Q: Our target is a bacterial intradiol ring-cleavage dioxygenase domain-containing protein, and the starting binder is a nanobody. Residues are numbered straight along each chain, not by an antibody scheme.
Target sequence: MGPFYKPGAPYRHSVGTGYLLFGTVKSAEDCSPIPAATVELWMTGPEGRYGDEWWATLFSAKNGTYYFTSHAPTEFGSRRPHIHIRVTAEGFKPMVTQHYPVKDAGEGQFDLILIPLAVLD
Starting nanobody: QVQLQESGGGLVQPGGSLRLSCAASGSTSNLIAMGWYRQDPGKGRELVALIFEDGGLHYAGSVKGRFTISRDNAKNTVYLEMSSLKPEDTAVYYCNAKRFSGYAGTRKFWGQGTQVTVSS

Computed backbone of the complex, before any changes:
Amino acid sequence: MGPFYKPGAPYRHSVGTGYLLFGTVKSAEDCSPIPAATVELWMTGPEGRYGDEWWATLFSAKNGTYYFTSHAPTEFGSRRPHIHIRVTAEGFKPMVTQHYPVKDAGEGQFDLILIPLAVLD
Amino acid sequence: QVQLQESGGGLVQPGGSLRLSCAASGSTSNLIAMGWYRQDPGKGRELVALIFEDGGLHYAGSVKGRFTISRDNAKNTVYLEMSSLKPEDTAVYYCNAKRFSGYAGTRKFWGQGTQVTVSS
């Protein structure tokens, strides 16, 4: 997780307007959708700084789908615009990843693939 | 599959109002979002507004406060109430539906488009 991750972000689907991120949370084993997965997202604000205003926690729907809306992600320093994502669900390994919006796109489809916890001896 | 039929476009003066409608038919179970994109000649389609199955709303910054999206679930129809229209809102408006299709993931469906022209 990056140096700006903070647990306990507010439950919401939106931190702004201008960009839509959506997709499905799926099991790597069989591509089945994962409902009620916890999806945490954080990104820089329009002025290029991290802060609590740009964090959200949401849950995947019964069919495994999720959506998140924000301002267009902005660069800070020389880093490409991106959205950090942490996904957890019961029975699956936690995953941390980053979504990189296509330049000038108003939306991105980004599926979140979780690996099931192994059944141990 | 999903068929989408738009209506309500037309010519309107600056500052005027229009209401677009989009009716969905066919395999309309598992629609997770419906809404509107628009396109100028020679450009890509830009998102205008979406309404999600859970009632969540998303607007482009350029239309927030002027446009309102709503849905009639009984008719599988979404509406875009456009007010305070500007010449910059002139475009072909396309209805879009996002449908969850199991292992295939989320698939997108498009209408044929309706022209909105804002001109004095």
How does the starting design sit?

A: It lies across target strands around L20, F22, T65, Y67, T69 and E107, plus nearby loops. In CDR2, F52 rests on the target's L20 and Y67, D54 hydrogen-bonds Y67, and H58 meets T69. In CDR3, F100 nestles among P33, N63 and T65, T106 covers F22, and K98 and K108 both pair with the negative charge of E107. I32 in CDR1 touches T65, and framework Y37 hydrogen-bonds E107. Both the structures and the verdicts come from a prediction model's view of the interface; nothing here has been tested in a lab.

Q: Round 1 swaps D54G and G56V in CDR2 and K108G in CDR3. D54 hydrogen-bonds target Y67, G56 only grazes Y67, and K108 pairs with E107. Should this variant bind worse than the running best, which is still the start?

A: Yes, much worse, by prediction. The model finds no placement it trusts, so there are no new contacts to read. Glycine has no side chain to replace D54's hydrogen bond, which may be part of the loss. The start stays the running best.

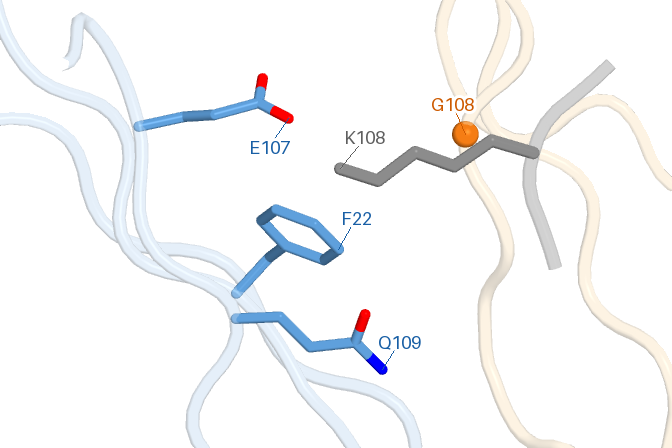
Close-up of K108G with target residues F22, E107 and Q109; the old side chain is gray, the new one orange and the target blue. Only one of the repeated predictions is pictured each time, with dashes for its possible hydrogen bonds; only those that persist from model to model count as bonds in the text.

Q: Round 2 swaps H58N in CDR2 with K98R and Y103S in CDR3. H58 touches target T69, K98 covers F22 and pairs with E107, and Y103 lies against C31 and S32. Does the variant gain or lose affinity?

A: It loses a great deal of predicted affinity, and again the binder has no reliable docked position. K98R keeps the positive charge, so the smaller side chains at 58 and 103 are likelier suspects, though the round can't separate them. The start is kept.

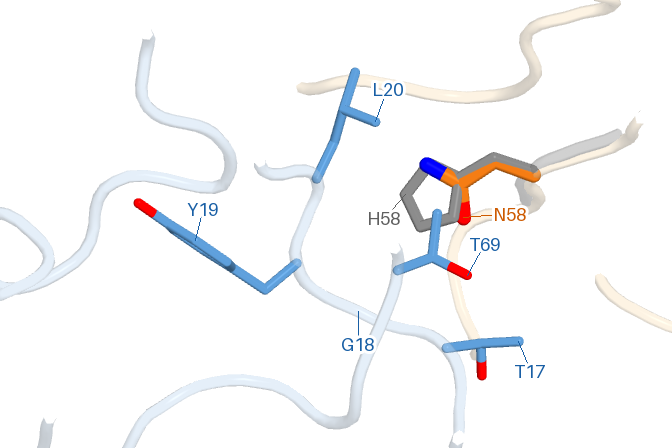
Close-up of H58N with target residues T17, G18, Y19, L20 and T69.

Q: Round 3 stays in CDR3: F100Y, Y103W and T106L. F100 sits among target P33, N63 and T65, Y103 on C31 and S32, and T106 on F22, with a backbone hydrogen bond to Q109. Would these tighten or loosen the grip?

A: Loosen it severely, the model expects, with no dependable pose left. One possible cause is the hydroxyl that tyrosine adds where F100 made nonpolar contact, but the three swaps came together. The running best is unchanged.

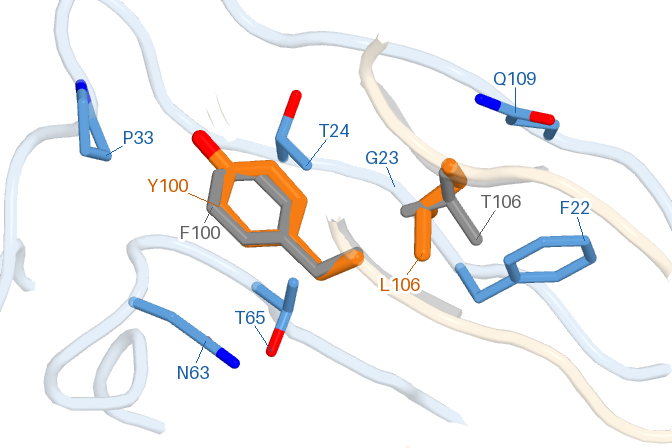
Close-up of T106L and F100Y with target residues F22, G23, T24, P33, N63, T65 and Q109.

Q: Round 4 swaps I32N in CDR1, D54M in CDR2 and F100V in CDR3. I32 touches target T65, D54 hydrogen-bonds Y67, and F100 fills the spot by P33, N63 and T65. Would this disrupt binding?

A: Yes, binding is predicted to be badly disrupted, and the model can't settle where the nanobody sits. Valine is smaller than phenylalanine and has no ring, so it probably covers less of that spot. The start carries on.

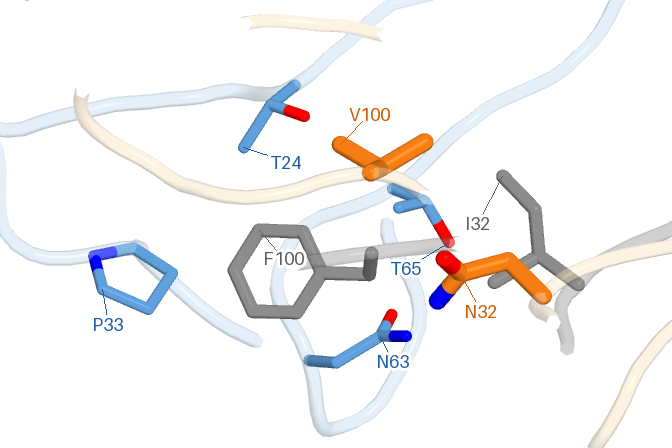
Close-up of F100V and I32N with target residues T24, P33, N63 and T65.

Q: Round 5 swaps F52N and D54V in CDR2 and G105E in CDR3. F52 rests on target L20 and Y67, D54 hydrogen-bonds Y67, and G105 comes only marginally near K26. Is this a worse binder than the running best?

A: Yes, far worse in the model's estimate, with no trustworthy interface to describe. Small, polar asparagine is likely a poor stand-in for a phenylalanine lying on leucine and tyrosine. The start remains the running best.

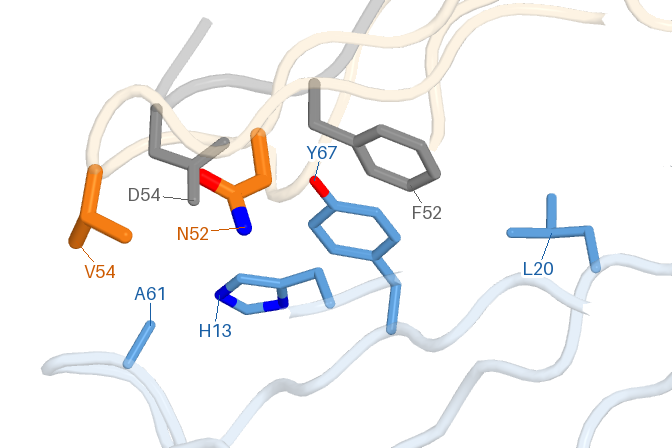
Close-up of F52N and D54V with target residues H13, L20, A61 and Y67.

Q: Round 6 swaps M34I in CDR1, H58F in CDR2 and T106I in CDR3. M34 has no steady contact, H58 touches target T69, and T106 covers F22 and hydrogen-bonds Q109 through its backbone. What does this do to affinity?

A: It raises it, by prediction. F58 now covers T17 as well as T69, and I106 spans F22, G23 and T65, though the Q109 hydrogen bond goes, as do K64's contact with T17 and Y103's with S32. Larger nonpolar side chains at 58 and 106 plausibly pay for those losses. All three swaps carry forward in the new running best.

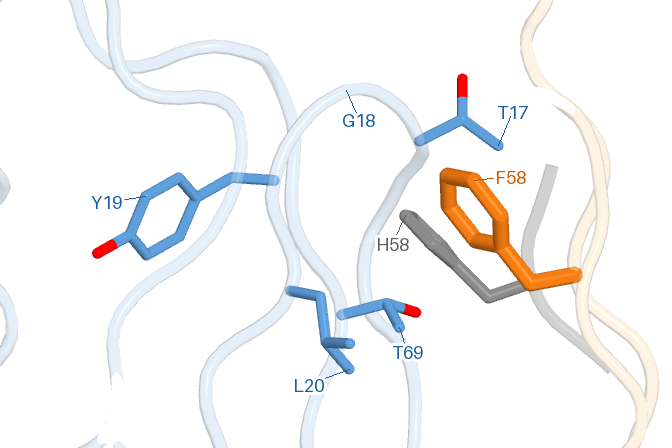
Close-up of H58F with target residues T17, G18, Y19, L20 and T69.

Q: Round 7 swaps L50R and F58I in CDR2 and F100L in CDR3. L50 has slight contact with target L20, F58 covers T17 and T69, and F100 sits by P33, N63 and T65. Should this variant bind worse?

A: Yes, much worse, the predictions say, and the pose is no longer reliable. Isoleucine and leucine stay nonpolar but lose the aromatic rings at 58 and 100, which may matter. The round 6 design stays the running best.

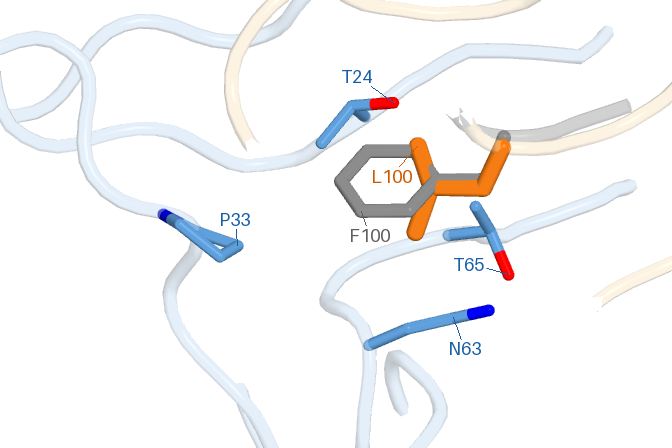
Close-up of F100L with target residues T24, P33, N63 and T65.

Q: Round 8 swaps E53N in CDR2 with G102L and K108N in CDR3. E53 lightly meets target A61 and N63, G102 touches nothing steadily, and K108 pairs with E107. Does it gain or lose affinity?

A: It gains predicted affinity. L102 now rests on P33, F58 extends to Y19 and L20, and the backbone of Y59 hydrogen-bonds T17. N53 and N108 make no steady contact, and Y103 lets go of C31. The added nonpolar contact at 102 may outweigh the lost charge pair, with K98 still paired to E107. All three swaps carry forward.

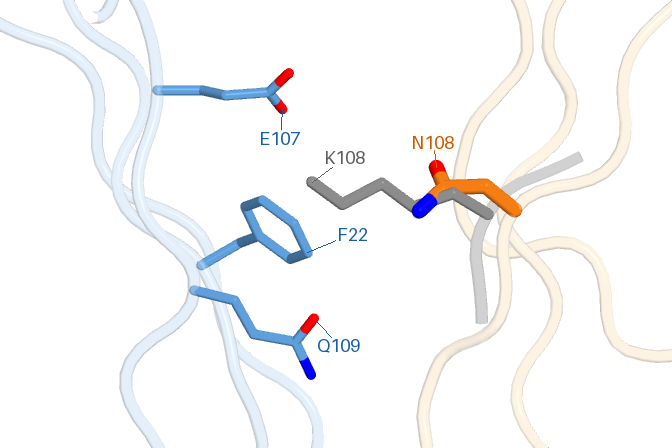
Close-up of K108N with target residues F22, E107 and Q109.

Q: Round 9 swaps D54L and Y59L in CDR2 and I106E in CDR3. D54 hydrogen-bonds target Y67, Y59 bonds T17 through its backbone, and I106 covers F22, G23 and T65. Would this tighten or loosen the grip?

A: Loosen it drastically, as modelled, leaving no pose worth reading. A charged glutamate is probably costly where isoleucine made nonpolar contact. The round 8 design stays the running best.

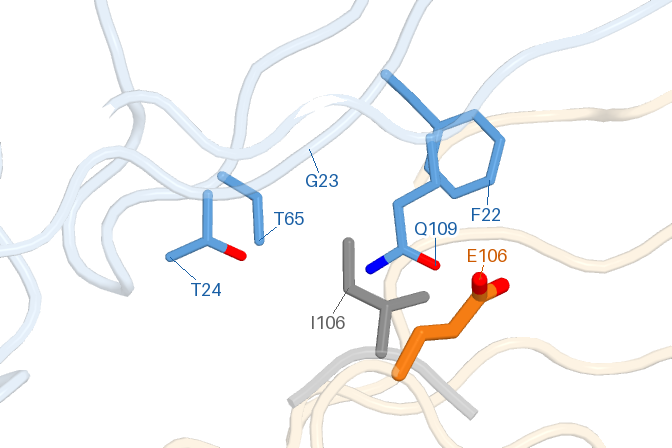
Close-up of I106E with target residues F22, G23, T24, T65 and Q109.

Q: Round 10 is all CDR2: L50D, F52L and F58Y. L50 sits lightly by target L20, F52 on L20 and Y67, and F58 against G18, Y19, L20 and T69. Would it disrupt binding?

A: Yes, severely, by prediction, and the nanobody docks differently. L52 now meets T17 and G18, while Y58 touches A105 and G106 and hydrogen-bonds the backbone of D104 and G106. D50 ends up near E107, and two negative charges there likely repel. The running best holds.

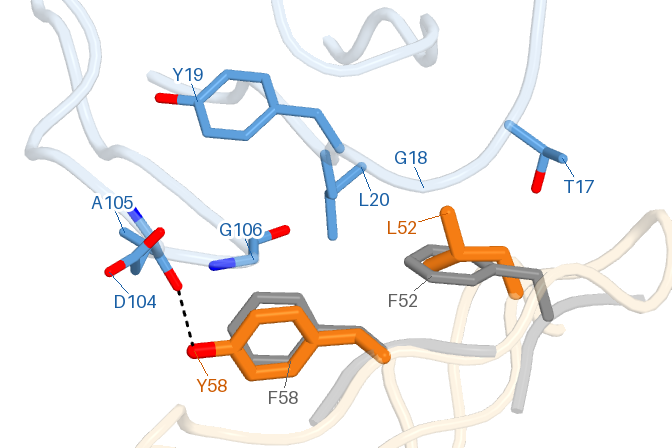
Close-up of F58Y and F52L, with the old binder laid onto the new pose and target residues T17, G18, Y19, L20, D104, A105 and G106.

Q: Round 11 swaps G56E in CDR2 with F100Y and L102I in CDR3. G56 grazes target Y67, F100 sits by P33, N63 and T65, and L102 rests on P33. Is this a worse binder?

A: Yes, it is expected to bind worse, though without a collapse. Y100 trades P33 for T24, I102 keeps P33, E56 still only grazes Y67, and I106 adds T24. Y59's backbone bond to T17 disappears, which may contribute, but the contacts don't fully explain the drop. Nothing carries forward.

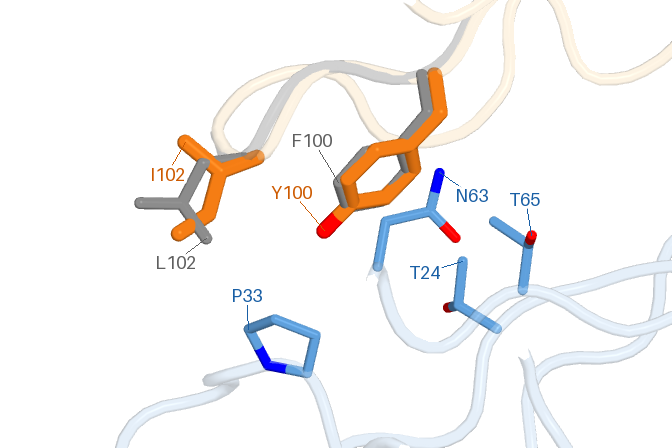
Close-up of F100Y and L102I with target residues T24, P33, N63 and T65.

Q: Round 12 swaps R99Y, A104V and R107V, all in CDR3 and none in steady contact with the target. What does that do to affinity?

A: It leaves predicted affinity about where it was. The new side chains touch nothing steadily either, which fits. K98 loses its charge pair with E107 while I106 gains T24, so that pair may count for little here. The running best is unchanged.

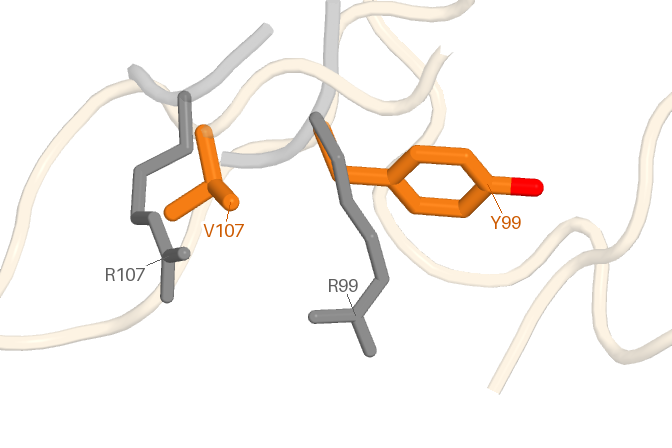
Close-up of R99Y and R107V, with no target residue close enough to be drawn.

Q: Round 13 swaps N30G, L31I and I32V in CDR1. Only I32 touches the target, at T65. Should this variant bind worse?

A: No, about the same, according to the model. V32 keeps just a light contact with N63 and T65, and the other two still touch nothing. Valine is nonpolar like isoleucine, only smaller, so little probably changes. The running best stays put.

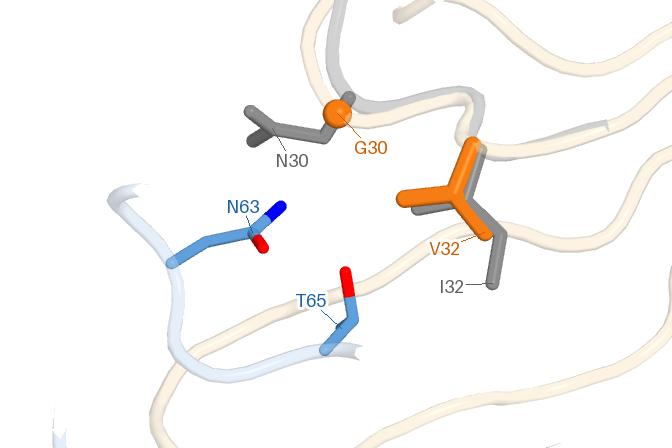
Close-up of I32V and N30G with target residues N63 and T65.

Q: Round 14 swaps Y59R in CDR2 with F100H and I106K in CDR3. Y59's backbone bonds target T17, F100 sits by P33, N63 and T65, and I106 covers F22, G23 and T65. Does it gain or lose affinity?

A: It loses predicted affinity, by a clear but not drastic margin. H100 hydrogen-bonds the backbone of N63 and touches T24, and S101 hydrogen-bonds T24, but K106 has no steady contact and R59 only a faint one with T17. Charged lysine likely suits the nonpolar spot by F22 badly. The running best remains.

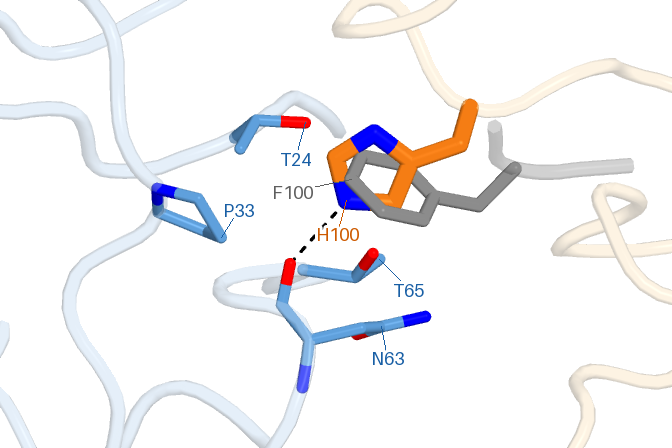
Close-up of F100H with target residues T24, P33, N63 and T65.

Q: Round 15 swaps G56W and F58M in CDR2 and I106L in CDR3. G56 grazes target Y67, F58 spans G18, Y19, L20 and T69, and I106 covers F22, G23 and T65. Would this tighten or loosen the grip?

A: Loosen it greatly, the model predicts, with no placement to rely on. Methionine is nonpolar but lacks phenylalanine's ring, a possible factor, though bulky W56 could equally be to blame. The running best stands.

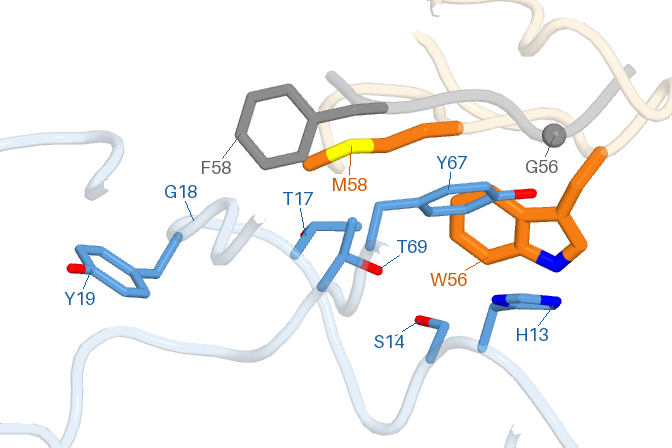
Close-up of F58M and G56W with target residues H13, S14, T17, G18, Y19, Y67 and T69.

Q: Round 16 swaps F58H in CDR2 with I106T and N108K in CDR3. F58 spans target G18, Y19, L20 and T69, I106 covers F22, G23 and T65, and N108 touches nothing steadily. Would it disrupt binding?

A: Yes, heavily, by prediction, and the pose shifts. K108 pairs with E107, and H58 hydrogen-bonds T69 while touching T17, but T106 reaches only F22 and Q109. Contacts from L47, Y59 and K64 also go. The regained charge pair apparently can't offset smaller, more polar side chains at 58 and 106. The running best is kept.

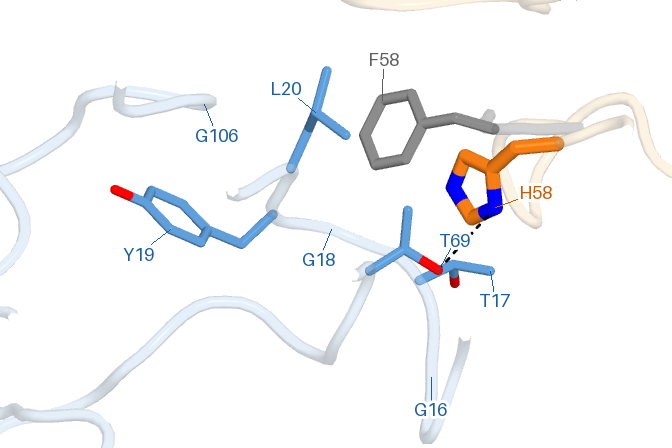
Close-up of F58H with target residues G16, T17, G18, Y19, L20, T69 and G106.

Q: Round 17 swaps F52W and G56T in CDR2 and L102P in CDR3. F52 rests on target L20 and Y67, G56 grazes Y67, and L102 sits on P33. Is it a worse binder?

A: Yes, far worse in the predictions, with a shifted pose. W52 and T56 both meet Y67, but W52 misses L20, P102 misses P33, D54 no longer lies against Y67, and F58 loses G18 and Y19. Tryptophan's extra bulk may not fit at 52. The running best is unchanged.

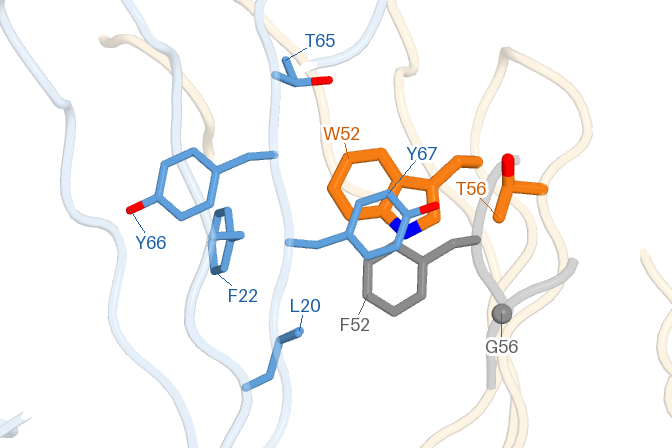
Close-up of F52W and G56T with target residues L20, F22, T65, Y66 and Y67.

Q: Round 18 swaps F52P and Y59E in CDR2 and L102F in CDR3. F52 rests on target L20 and Y67, Y59's backbone bonds T17, and L102 sits on P33. What does this do to affinity?

A: It reduces it sharply, as computed, and the nanobody docks differently. P52 only brushes G18, E59 touches nothing steadily, and F102 moves to A61 and K62, with a backbone hydrogen bond to K62. Proline has no aromatic ring to replace F52's, a likely part of the loss. The round 8 design is still the running best.

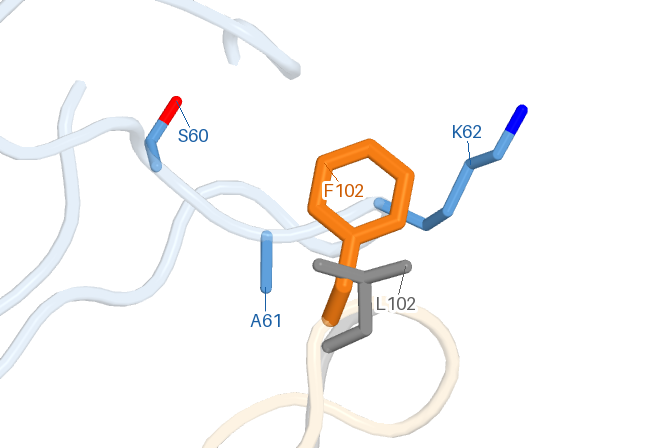
Close-up of L102F, with the old binder laid onto the new pose and target residues S60, A61 and K62.

Q: So which design comes out best overall?

A: The round 8 design, which is the start plus M34I, E53N, H58F, G102L, T106I and K108N. It is predicted to bind far better than the start.
Best design: QVQLQESGGGLVQPGGSLRLSCAASGSTSNLIAIGWYRQDPGKGRELVALIFNDGGLFYAGSVKGRFTISRDNAKNTVYLEMSSLKPEDTAVYYCNAKRFSLYAGIRNFWGQGTQVTVSS

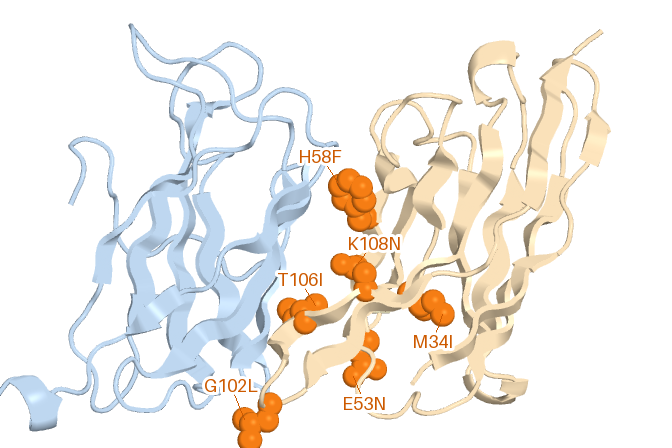
The whole final complex, with the target pale blue, the binder pale orange and the side chains that differ from the start as orange spheres.

Q: What does this target want from a binder, then?

A: The predictions favor a mostly nonpolar surface with a few polar anchors. Positions 52, 58 and 100 favor phenylalanine, against target L20 and Y67, the G18 to L20 stretch with T69, and P33 with N63 and T65. Every replacement tried for those phenylalanines sits in a losing round, tyrosine and tryptophan included. Position 106 favors isoleucine over F22, G23 and T65; leucine, threonine and charged residues appear only in losing rounds there. Position 102 favors leucine on P33.

Keep D54 for its hydrogen bond to Y67, since all four replacements lose, and avoid charge at position 50. K98 is less certain: its pair with E107 can vanish without a predicted cost, and K108's is dispensable in the best design. Position 32 accepts valine, while asparagine there appears only in a failed round. Positions 30, 31, 99, 104 and 107 look tolerant of the swaps tried. Because swaps came in threes, these are leanings for each position, not isolated effects.